Researcher: The target is the IclR helix-turn-helix domain-containing protein from Halovenus, and the binder is a 72-residue minibinder.
Target sequence: MTDTRVQSGWELVAAEDEAAAVIAGLLAVEPEREYTRSELADAAGVPLKTLYLVDIFEELATLGMLDRVDDPGAESEVCYRINEESDVYQAAHQFDEVVNDNR
Starting binder sequence: SNEEEIKRRILRILLLIAYALLARLKKEIEDEERRERAIEKAIEAGTEIISEFLKVDAEDVRRVLEEFAREL

In silico complex, binder last:
Amino acid sequence: MTDTRVQSGWELVAAEDEAAAVIAGLLAVEPEREYTRSELADAAGVPLKTLYLVDIFEELATLGMLDRVDDPGAESEVCYRINEESDVYQAAHQFDEVVNDNR
Amino acid sequence: SNEEEIKRRILRILLLIAYALLARLKKEIEDEERRERAIEKAIEAGTEIISEFLKVDAEDVRRVLEEFAREL
Repeated sequence: MTDTRVQSGWELVAAEDEAAAVIAGLLAVEPEREYTRSELADAAGVPLKTLYLVDIFEELATLGMLDRVDDPGAESEVCYRINEESDVYQAAHQFDEVVNDNR
Repeated sequence: SNEEEIKRRILRILLLIAYALLARLKKEIEDEERRERAIEKAIEAGTEIISEFLKVDAEDVRRVLEEFAREL
């Protein structure tokens, strides 16, 4: 527990600033719907970049913030749904509420 | 360990979210005094939320969030 350290935020953000925008934008979409990667990027208000944004949605699914809905098949795009029960989504949502209350 | 790696990755995601939300406050609040107060409250809330959910040192979290606010 104690050997998990919080690193410099600048190093984190310098590598991942568009991911931050996409992830925060996910807090604004309807959690009951299924979305493709393109739909999530559009709903979050950020342009889709091929390499970086493709990885971030799958990373969030690995961590449990998103549920991956479709099997990878030739006929279907991969879709995601927000996992409202995940600890990471709940923490992010609580933070977003504080931010919105102080706007 | 796998558990520690997962915790570290979740911490990374929560900090990225906090960065984006702080950036939103700086962008959307024009009045400097209101903006500074909103950022201060957001840092306090984000510190509590992140440190409680992940059981990481609150002082470390606050330092990172304050760094975000300075660089934004």
Structures and outcomes alike are computed here: a structure prediction model's interface score, not a laboratory measurement, decides whether each candidate counts as better or worse. What is the expected binding outcome of the first replacement, leucine in place of Glu28 on helix 1 of the binder?

Modeller: Probably diminished binding, so the starting design remains the running best. Glu28 forms a salt bridge with the target's Arg103. With leucine there, the side chain's position is too uncertain for its contacts to be read. A likely reason for the predicted loss is charge: leucine is greasy and neutral, so it cannot pair with a positively charged arginine.

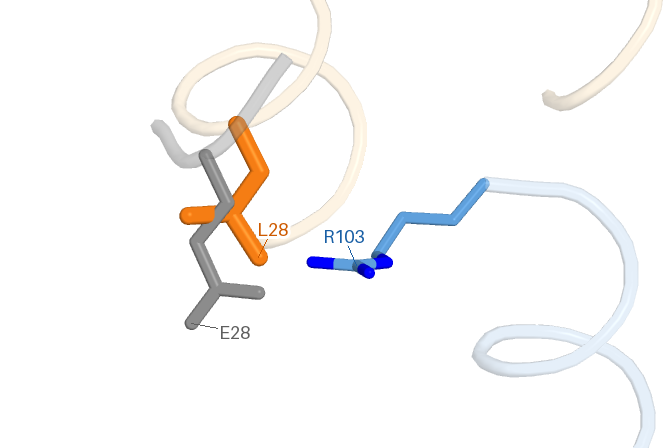
Leucine in place of the binder's Glu28 (old side chain gray, new one orange), with the target's Arg103 in blue. Dashes in these pictures mark polar contacts in a single prediction; the text follows the consensus of the predictions, so the two can differ.

Researcher: Next is arginine in place of Ile6, near the start of helix 1. Does it undermine what the running best already does well against the target?

Modeller: No, it is predicted to build on it, and by a large margin. This candidate becomes the running best, so Arg6 is carried forward. Ile6 has no lasting contact with the target. Arg6 hydrogen-bonds through its side chain to the backbone of the target's Leu63 and also rests against that residue. The gain plausibly comes from putting a long, polar side chain where the isoleucine was doing nothing for the interface.

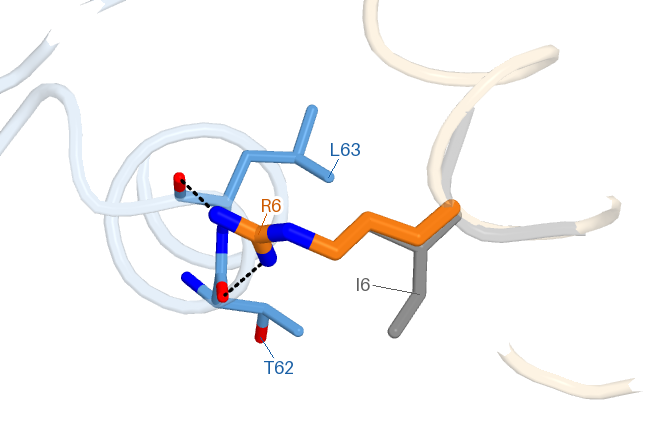
Arginine in place of the binder's Ile6, with the target's Thr62 and Leu63.

Researcher: On helix 2, if we make phenylalanine in place of Lys41, do we lose affinity?

Modeller: Yes, predicted affinity falls, and heavily; Lys41 stays. The lysine lies against the target's Asn102. Phenylalanine keeps that contact and adds one with the target's Val98, so the site itself looks busier than before. Elsewhere, Arg6 no longer rests against the target's Leu63. That is a modest change beside so large a drop, and the contacts don't fully account for it. One possibility is that a bulky aromatic ring suits the polar Asn102 less well than a lysine does.

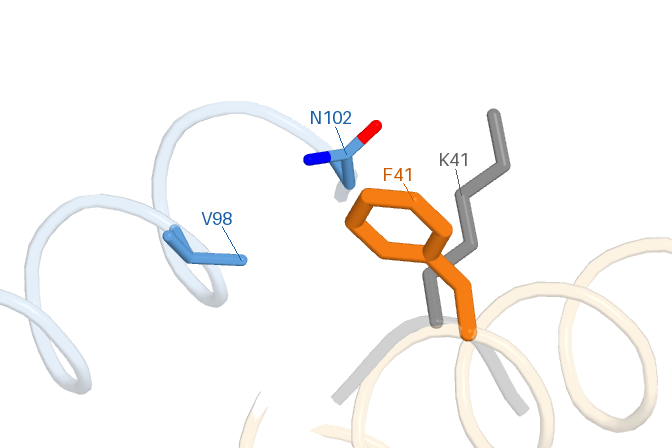
Phenylalanine in place of the binder's Lys41, with the target's Val98 and Asn102.

Researcher: Also on helix 2, take methionine in place of Ala38. Is that variant better, worse, or the same as the running best for binding the target?

Modeller: Worse, by a wide predicted margin, so Ala38 stays. The alanine makes only a slight contact with the target's Asn102. Methionine's placement can't be read with confidence, so no new contact can be credited to it. Size is the likeliest problem: methionine is much longer than alanine, and this spot may have little room to spare.

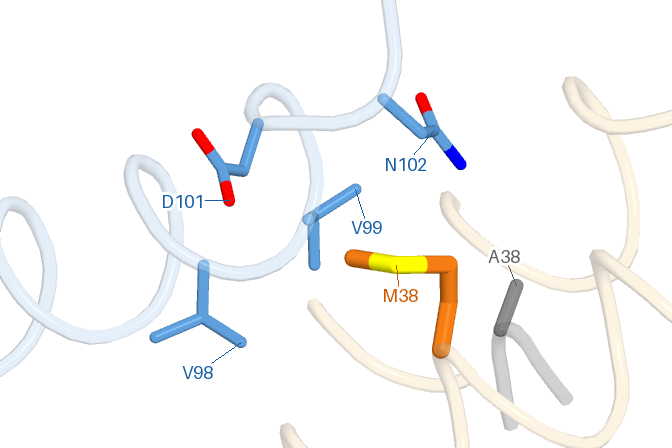
Methionine in place of the binder's Ala38, with the target's Val98, Val99, Asp101 and Asn102.

Researcher: Back to helix 1 and Glu28, this time with asparagine in its place. Would you expect that to help this binder engage the target?

Modeller: No, it should hinder engagement, and the predicted loss is large. Glu28 is kept. Its salt bridge with the target's Arg103 disappears, and asparagine makes no lasting contact of its own. Two neighbours lose contacts too: Arg24 its hydrogen bond to the target's Asn100, and Leu25 its packing against Arg103. Asparagine is polar but uncharged, so polarity alone does not seem to be enough here. Together with the leucine result, this points to the negative charge as the feature that matters.

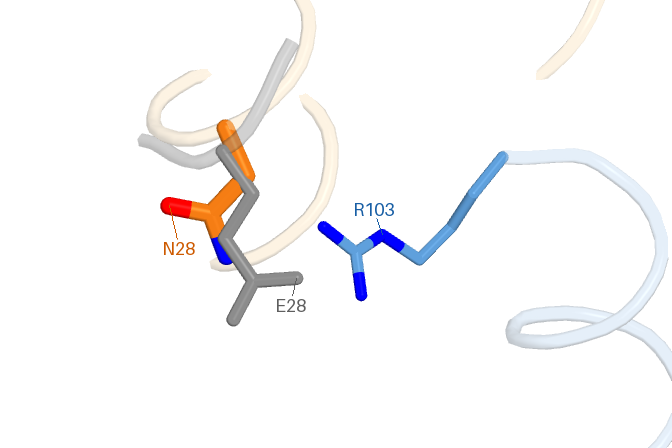
Asparagine in place of the binder's Glu28, with the target's Arg103.

Researcher: What about lysine in place of Leu16, in the middle of helix 1? Does it strengthen or weaken the complex with the target?

Modeller: It weakens it, with a large predicted drop, and Leu16 remains. The leucine sits among the target's Leu12, Glu16, Ala20 and Ile23, a mostly greasy group. The lysine has no clear predicted position. The probable cause is the cost of placing a charged side chain among hydrophobic neighbours, which the single nearby glutamate does not appear to offset.

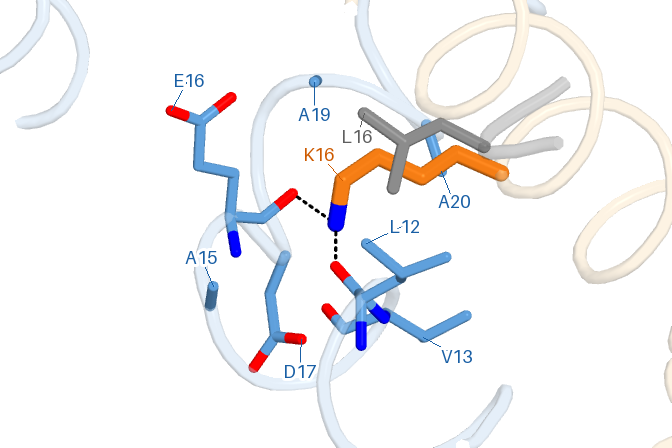
Lysine in place of the binder's Leu16, with the target's Leu12, Val13, Ala15, Glu16, Asp17, Ala19 and Ala20.

Researcher: Moving to helix 3, what is the expected binding outcome of isoleucine in place of Phe68?

Modeller: Probably improved binding, so this candidate becomes the running best and Ile68 joins Arg6. Both the old and new side chains pack against the target's Gly9 and Val13. The differences appear on helix 1: Leu16 now touches the target's Val13, while Tyr19 packs against Trp10 and hydrogen-bonds to Asp17, both on the target. Perhaps the smaller isoleucine lets the two helices settle closer to the target, though the contacts only suggest this.

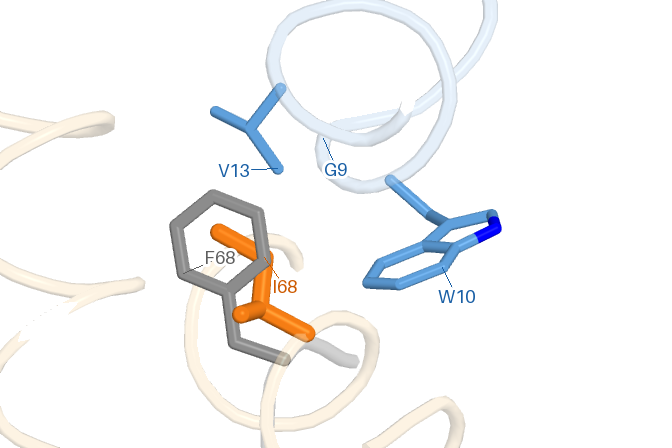
Isoleucine in place of the binder's Phe68, with the target's Gly9, Trp10 and Val13.

Researcher: Next door on helix 3 is Glu67. Does phenylalanine in its place undermine what the running best already does well against the target?

Modeller: Yes, it is predicted to undermine it badly, and Glu67 stays. The glutamate hydrogen-bonds to the target's Ser8 and to the backbone of Gly9, and it packs against Ser8 and Trp10. Phenylalanine keeps only the contact with Trp10. Arg12 of the binder picks up a contact with the target's Leu12, but Ile10 loses Leu63, and both Val64 and Ile68 lose Gly9. The simplest reading is that a phenylalanine side chain cannot form hydrogen bonds like those the glutamate supplied.

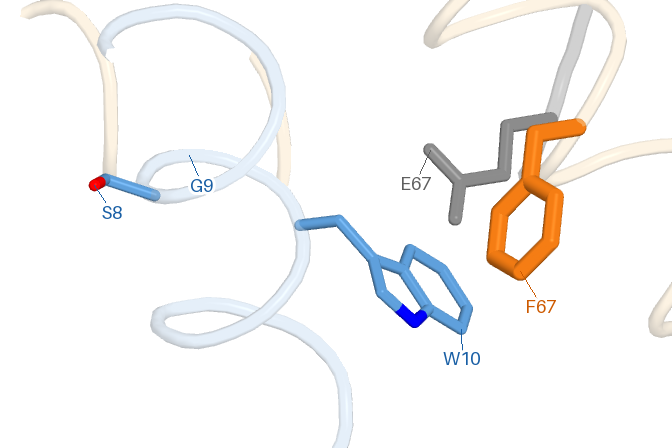
Phenylalanine in place of the binder's Glu67, with the target's Ser8, Gly9 and Trp10.

Researcher: Here is a subtle one on helix 1. If we make leucine in place of Ile13, do we lose affinity?

Modeller: Yes, predicted affinity falls, and by a lot for so small a change. Ile13 is retained. Both side chains pack against the target's Ile23, Leu60 and Leu63. The one recorded loss is nearby, where Ile10 no longer touches Leu63. Isoleucine and leucine match in size and greasiness and differ only in where they branch, so shape is the natural suspect. Still, the contact changes are too small to explain the whole drop.

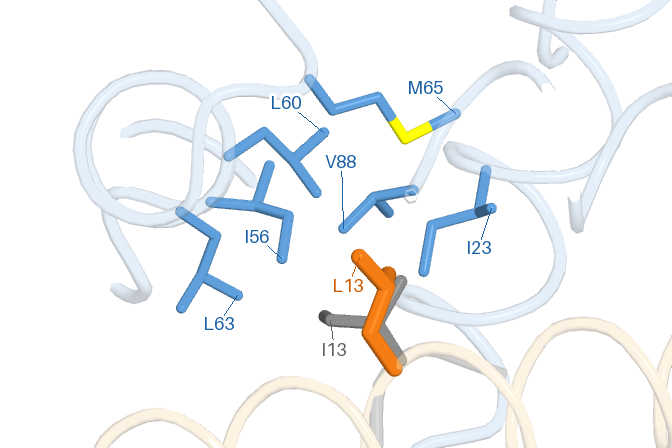
Leucine in place of the binder's Ile13, with the target's Ile23, Ile56, Leu60, Leu63, Met65 and Val88.

Researcher: Now the same kind of swap at the recently changed position on helix 3: leucine in place of Ile68. Is that variant better, worse, or the same as the running best for binding the target?

Modeller: Worse, with a large predicted loss, so Ile68 holds. Isoleucine packs against the target's Gly9 and Val13, whereas leucine reaches only Gly9. Glu67 also loses its hydrogen bond to the backbone of Gly9. Two new contacts, from the binder's Leu11 to Val6 and from its Leu15 to Leu12 on the target, do not make up for this in the prediction. Again the two side chains differ only in branching, so the fit against Val13 seems to depend on shape.

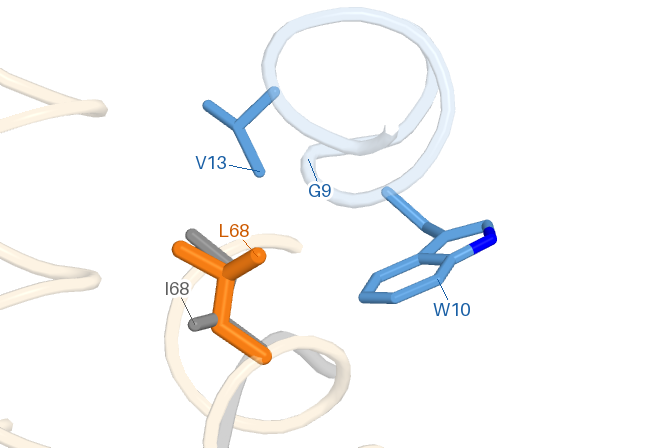
Leucine in place of the binder's Ile68, with the target's Gly9, Trp10 and Val13.

Researcher: On helix 2, would you expect tyrosine in place of Ile49 to help this binder engage the target?

Modeller: No, it should hinder engagement, again with a large predicted loss. Ile49 stays. It packs against the target's Ala91, Gln94 and Phe95, while the tyrosine has no position clear enough to interpret. Tyrosine is bulkier and carries a polar hydroxyl, and either feature could make it a poor match for a spot that isoleucine fills.

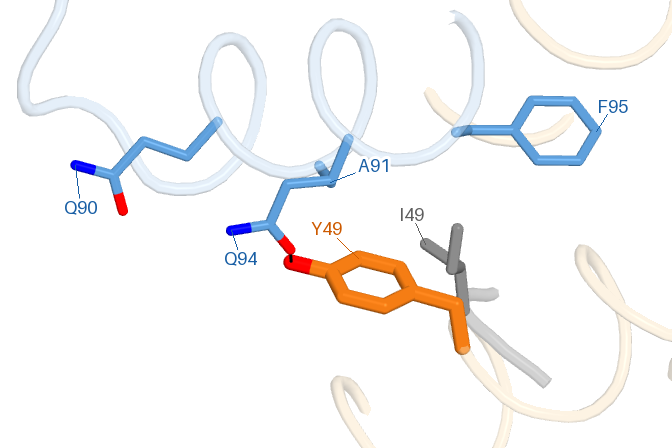
Tyrosine in place of the binder's Ile49, with the target's Gln90, Ala91, Gln94 and Phe95.

Researcher: And tryptophan in place of Leu21, on helix 1? Does it strengthen or weaken the complex with the target?

Modeller: It weakens it, and the predicted drop is large, so Leu21 stays. The leucine packs against the target's Phe95, Asp96 and Val99. The model cannot settle on a place for the tryptophan. Bulk is the likely obstacle, since tryptophan is far larger than the leucine it would replace.

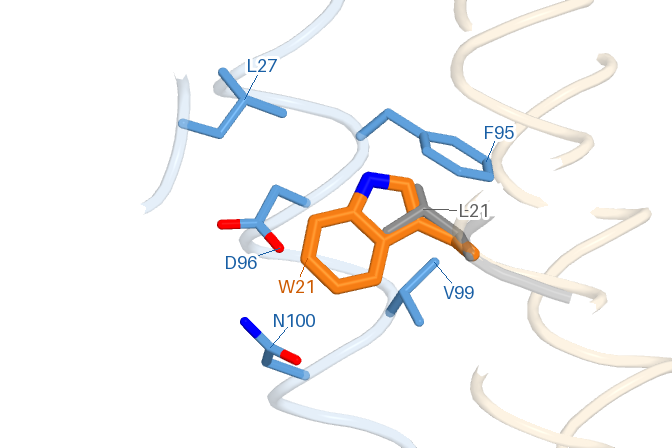
Tryptophan in place of the binder's Leu21, with the target's Leu27, Phe95, Asp96, Val99 and Asn100.

Researcher: Gly46 sits on helix 2, and alanine generally suits a helix better than glycine does. What is the expected binding outcome of alanine in its place?

Modeller: Probably diminished binding, and strongly so; Gly46 remains. The glycine just grazes the target's Phe95, while alanine packs against it. Arg12 also gains a contact with the target's Leu12, and no contact is recorded as lost. The contacts therefore don't explain the result. A tight fit that leaves no room for even one extra methyl group is possible, but it is only a guess.

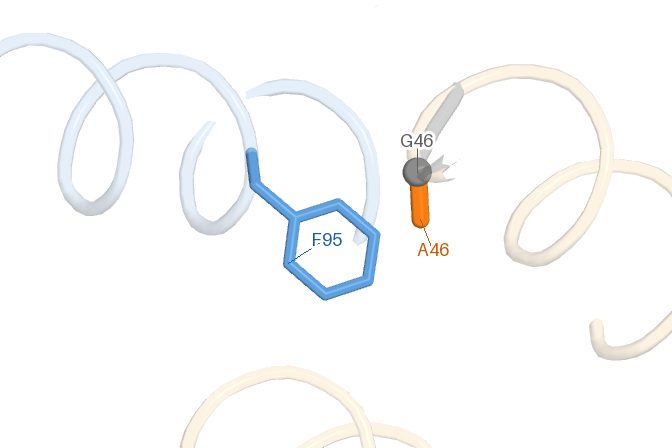
Alanine in place of the binder's Gly46, with the target's Phe95.

Researcher: Back on helix 3, does phenylalanine in place of Val64 undermine what the running best already does well against the target?

Modeller: No, it is predicted to keep pace, with about the same result. It offers no gain, so it is not carried forward and Val64 stays. Valine touches the target's Gly9, while the larger phenylalanine also reaches Val6 and Ser8. Leu15 gains a contact with the target's Leu12. Against that, Ile29 and Arg34 lose their contacts with Arg103, and Glu67 loses its packing against Trp10. New contacts here and losses elsewhere may roughly cancel.

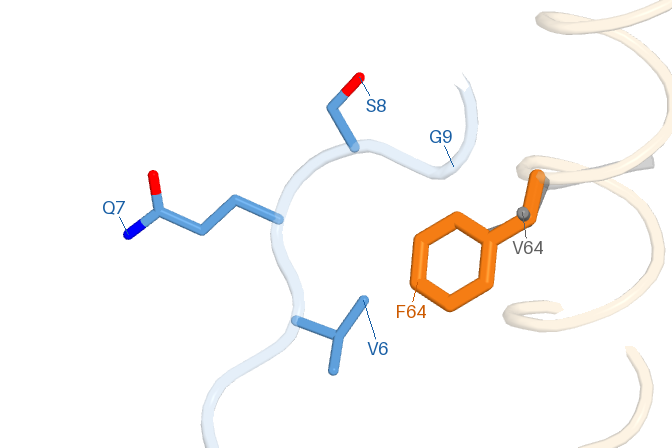
Phenylalanine in place of the binder's Val64, with the target's Val6, Gln7, Ser8 and Gly9.

Researcher: Near the end of helix 3, if we make alanine in place of Glu71, do we lose affinity?

Modeller: Yes, predicted affinity falls, and Glu71 is kept. Both side chains pack against the target's Trp10, so the local contact survives. Leu11 gains a contact with the target's Val6, but Ile10 loses Leu63, and Ile29 and Arg34 lose theirs with Arg103. Alanine is shorter and lacks the glutamate's charge. Either could matter, but the contacts don't show which.

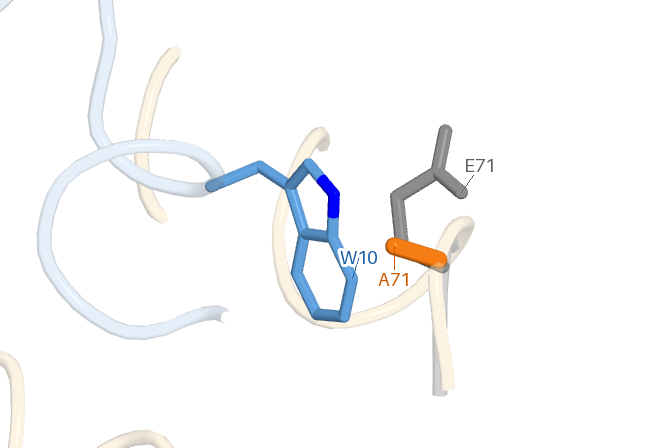
Alanine in place of the binder's Glu71, with the target's Trp10.

Researcher: Then leucine in place of Ile17, on helix 1. Is that variant better, worse, or the same as the running best for binding the target?

Modeller: Better, according to the prediction. This candidate becomes the running best, and Leu17 joins Arg6 and Ile68. Ile17 packs against the target's Ile23 and Ala92. Leucine keeps both and adds Ala24, Leu27 and Phe95. Ala42 also gains a contact with the target's Val99, although Arg24 loses its hydrogen bond to Asn100 and Ile29 its contact with Arg103. The wider greasy contact probably outweighs those losses.

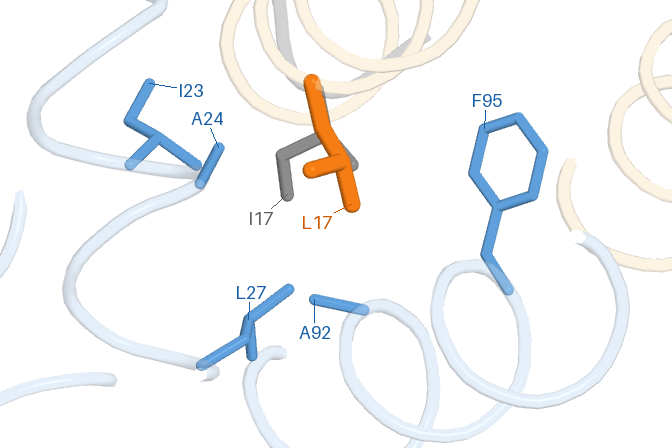
Leucine in place of the binder's Ile17, with the target's Ile23, Ala24, Leu27, Ala92 and Phe95.

Researcher: Leu16 comes up again, now with phenylalanine in its place. Would you expect that to help this binder engage the target?

Modeller: No, it should hinder engagement, with a large predicted loss, so Leu16 stays. The leucine packs against the target's Val13, Glu16, Ala20 and Ile23, but phenylalanine's position is not clear enough to read. Phenylalanine is hydrophobic, so greasiness alone does not satisfy this site. Its larger ring is probably too big for the space.

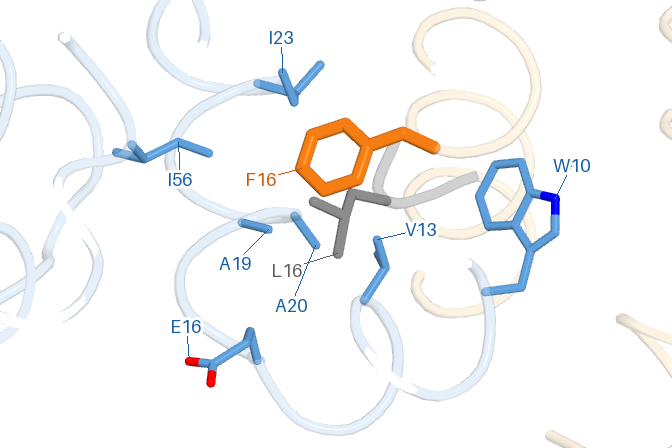
Phenylalanine in place of the binder's Leu16, with the target's Trp10, Val13, Glu16, Ala19, Ala20, Ile23 and Ile56.

Researcher: That is the last candidate. Which design comes out on top, and what does this target want from a binder?

Modeller: The overall best is the last running best, which carries arginine at position 6, leucine at 17 and isoleucine at 68. It is predicted to be far better than the starting design.
Final binder sequence: SNEEERKRRILRILLLLAYALLARLKKEIEDEERRERAIEKAIEAGTEIISEFLKVDAEDVRRVLEEIAREL

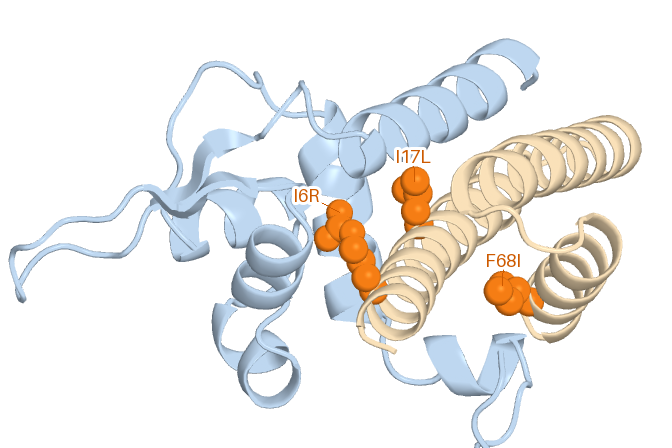
The whole final complex, with the target in pale blue, the binder in pale orange, and the side chains that differ from the start as orange spheres.

The predictions favor a greasy face along helix 1, fitted closely to the target. Position 13 favors isoleucine over leucine, and 17 the reverse, so neither shape is a general rule. Position 16 favors leucine over both a charged lysine and a bulky phenylalanine, and 21 favors leucine over tryptophan. On helix 2, position 49 favors isoleucine over tyrosine.

Charge and hydrogen bonding matter around that face. Position 28 favors glutamate, which can pair with the target's Arg103; neither leucine nor asparagine replaces it. Position 6 favors arginine, which reaches the backbone of Leu63. On helix 3, position 67 favors glutamate near Ser8 and Gly9, and 71 favors glutamate over alanine beside Trp10, for less certain reasons.

Position 68 favors isoleucine over both phenylalanine and leucine against Gly9 and Val13. Position 64 is more tolerant, with valine and phenylalanine predicted to be about equal.

What to avoid, on these predictions, is added bulk at positions 38 and 46, where alanine and glycine do better, and an aromatic ring in place of Lys41. The candidates at 41 and 46 also carry a warning: each gains a contact at its own site and still falls far behind. A new contact is not proof of a better binder, and whether any of these designs truly binds remains unknown.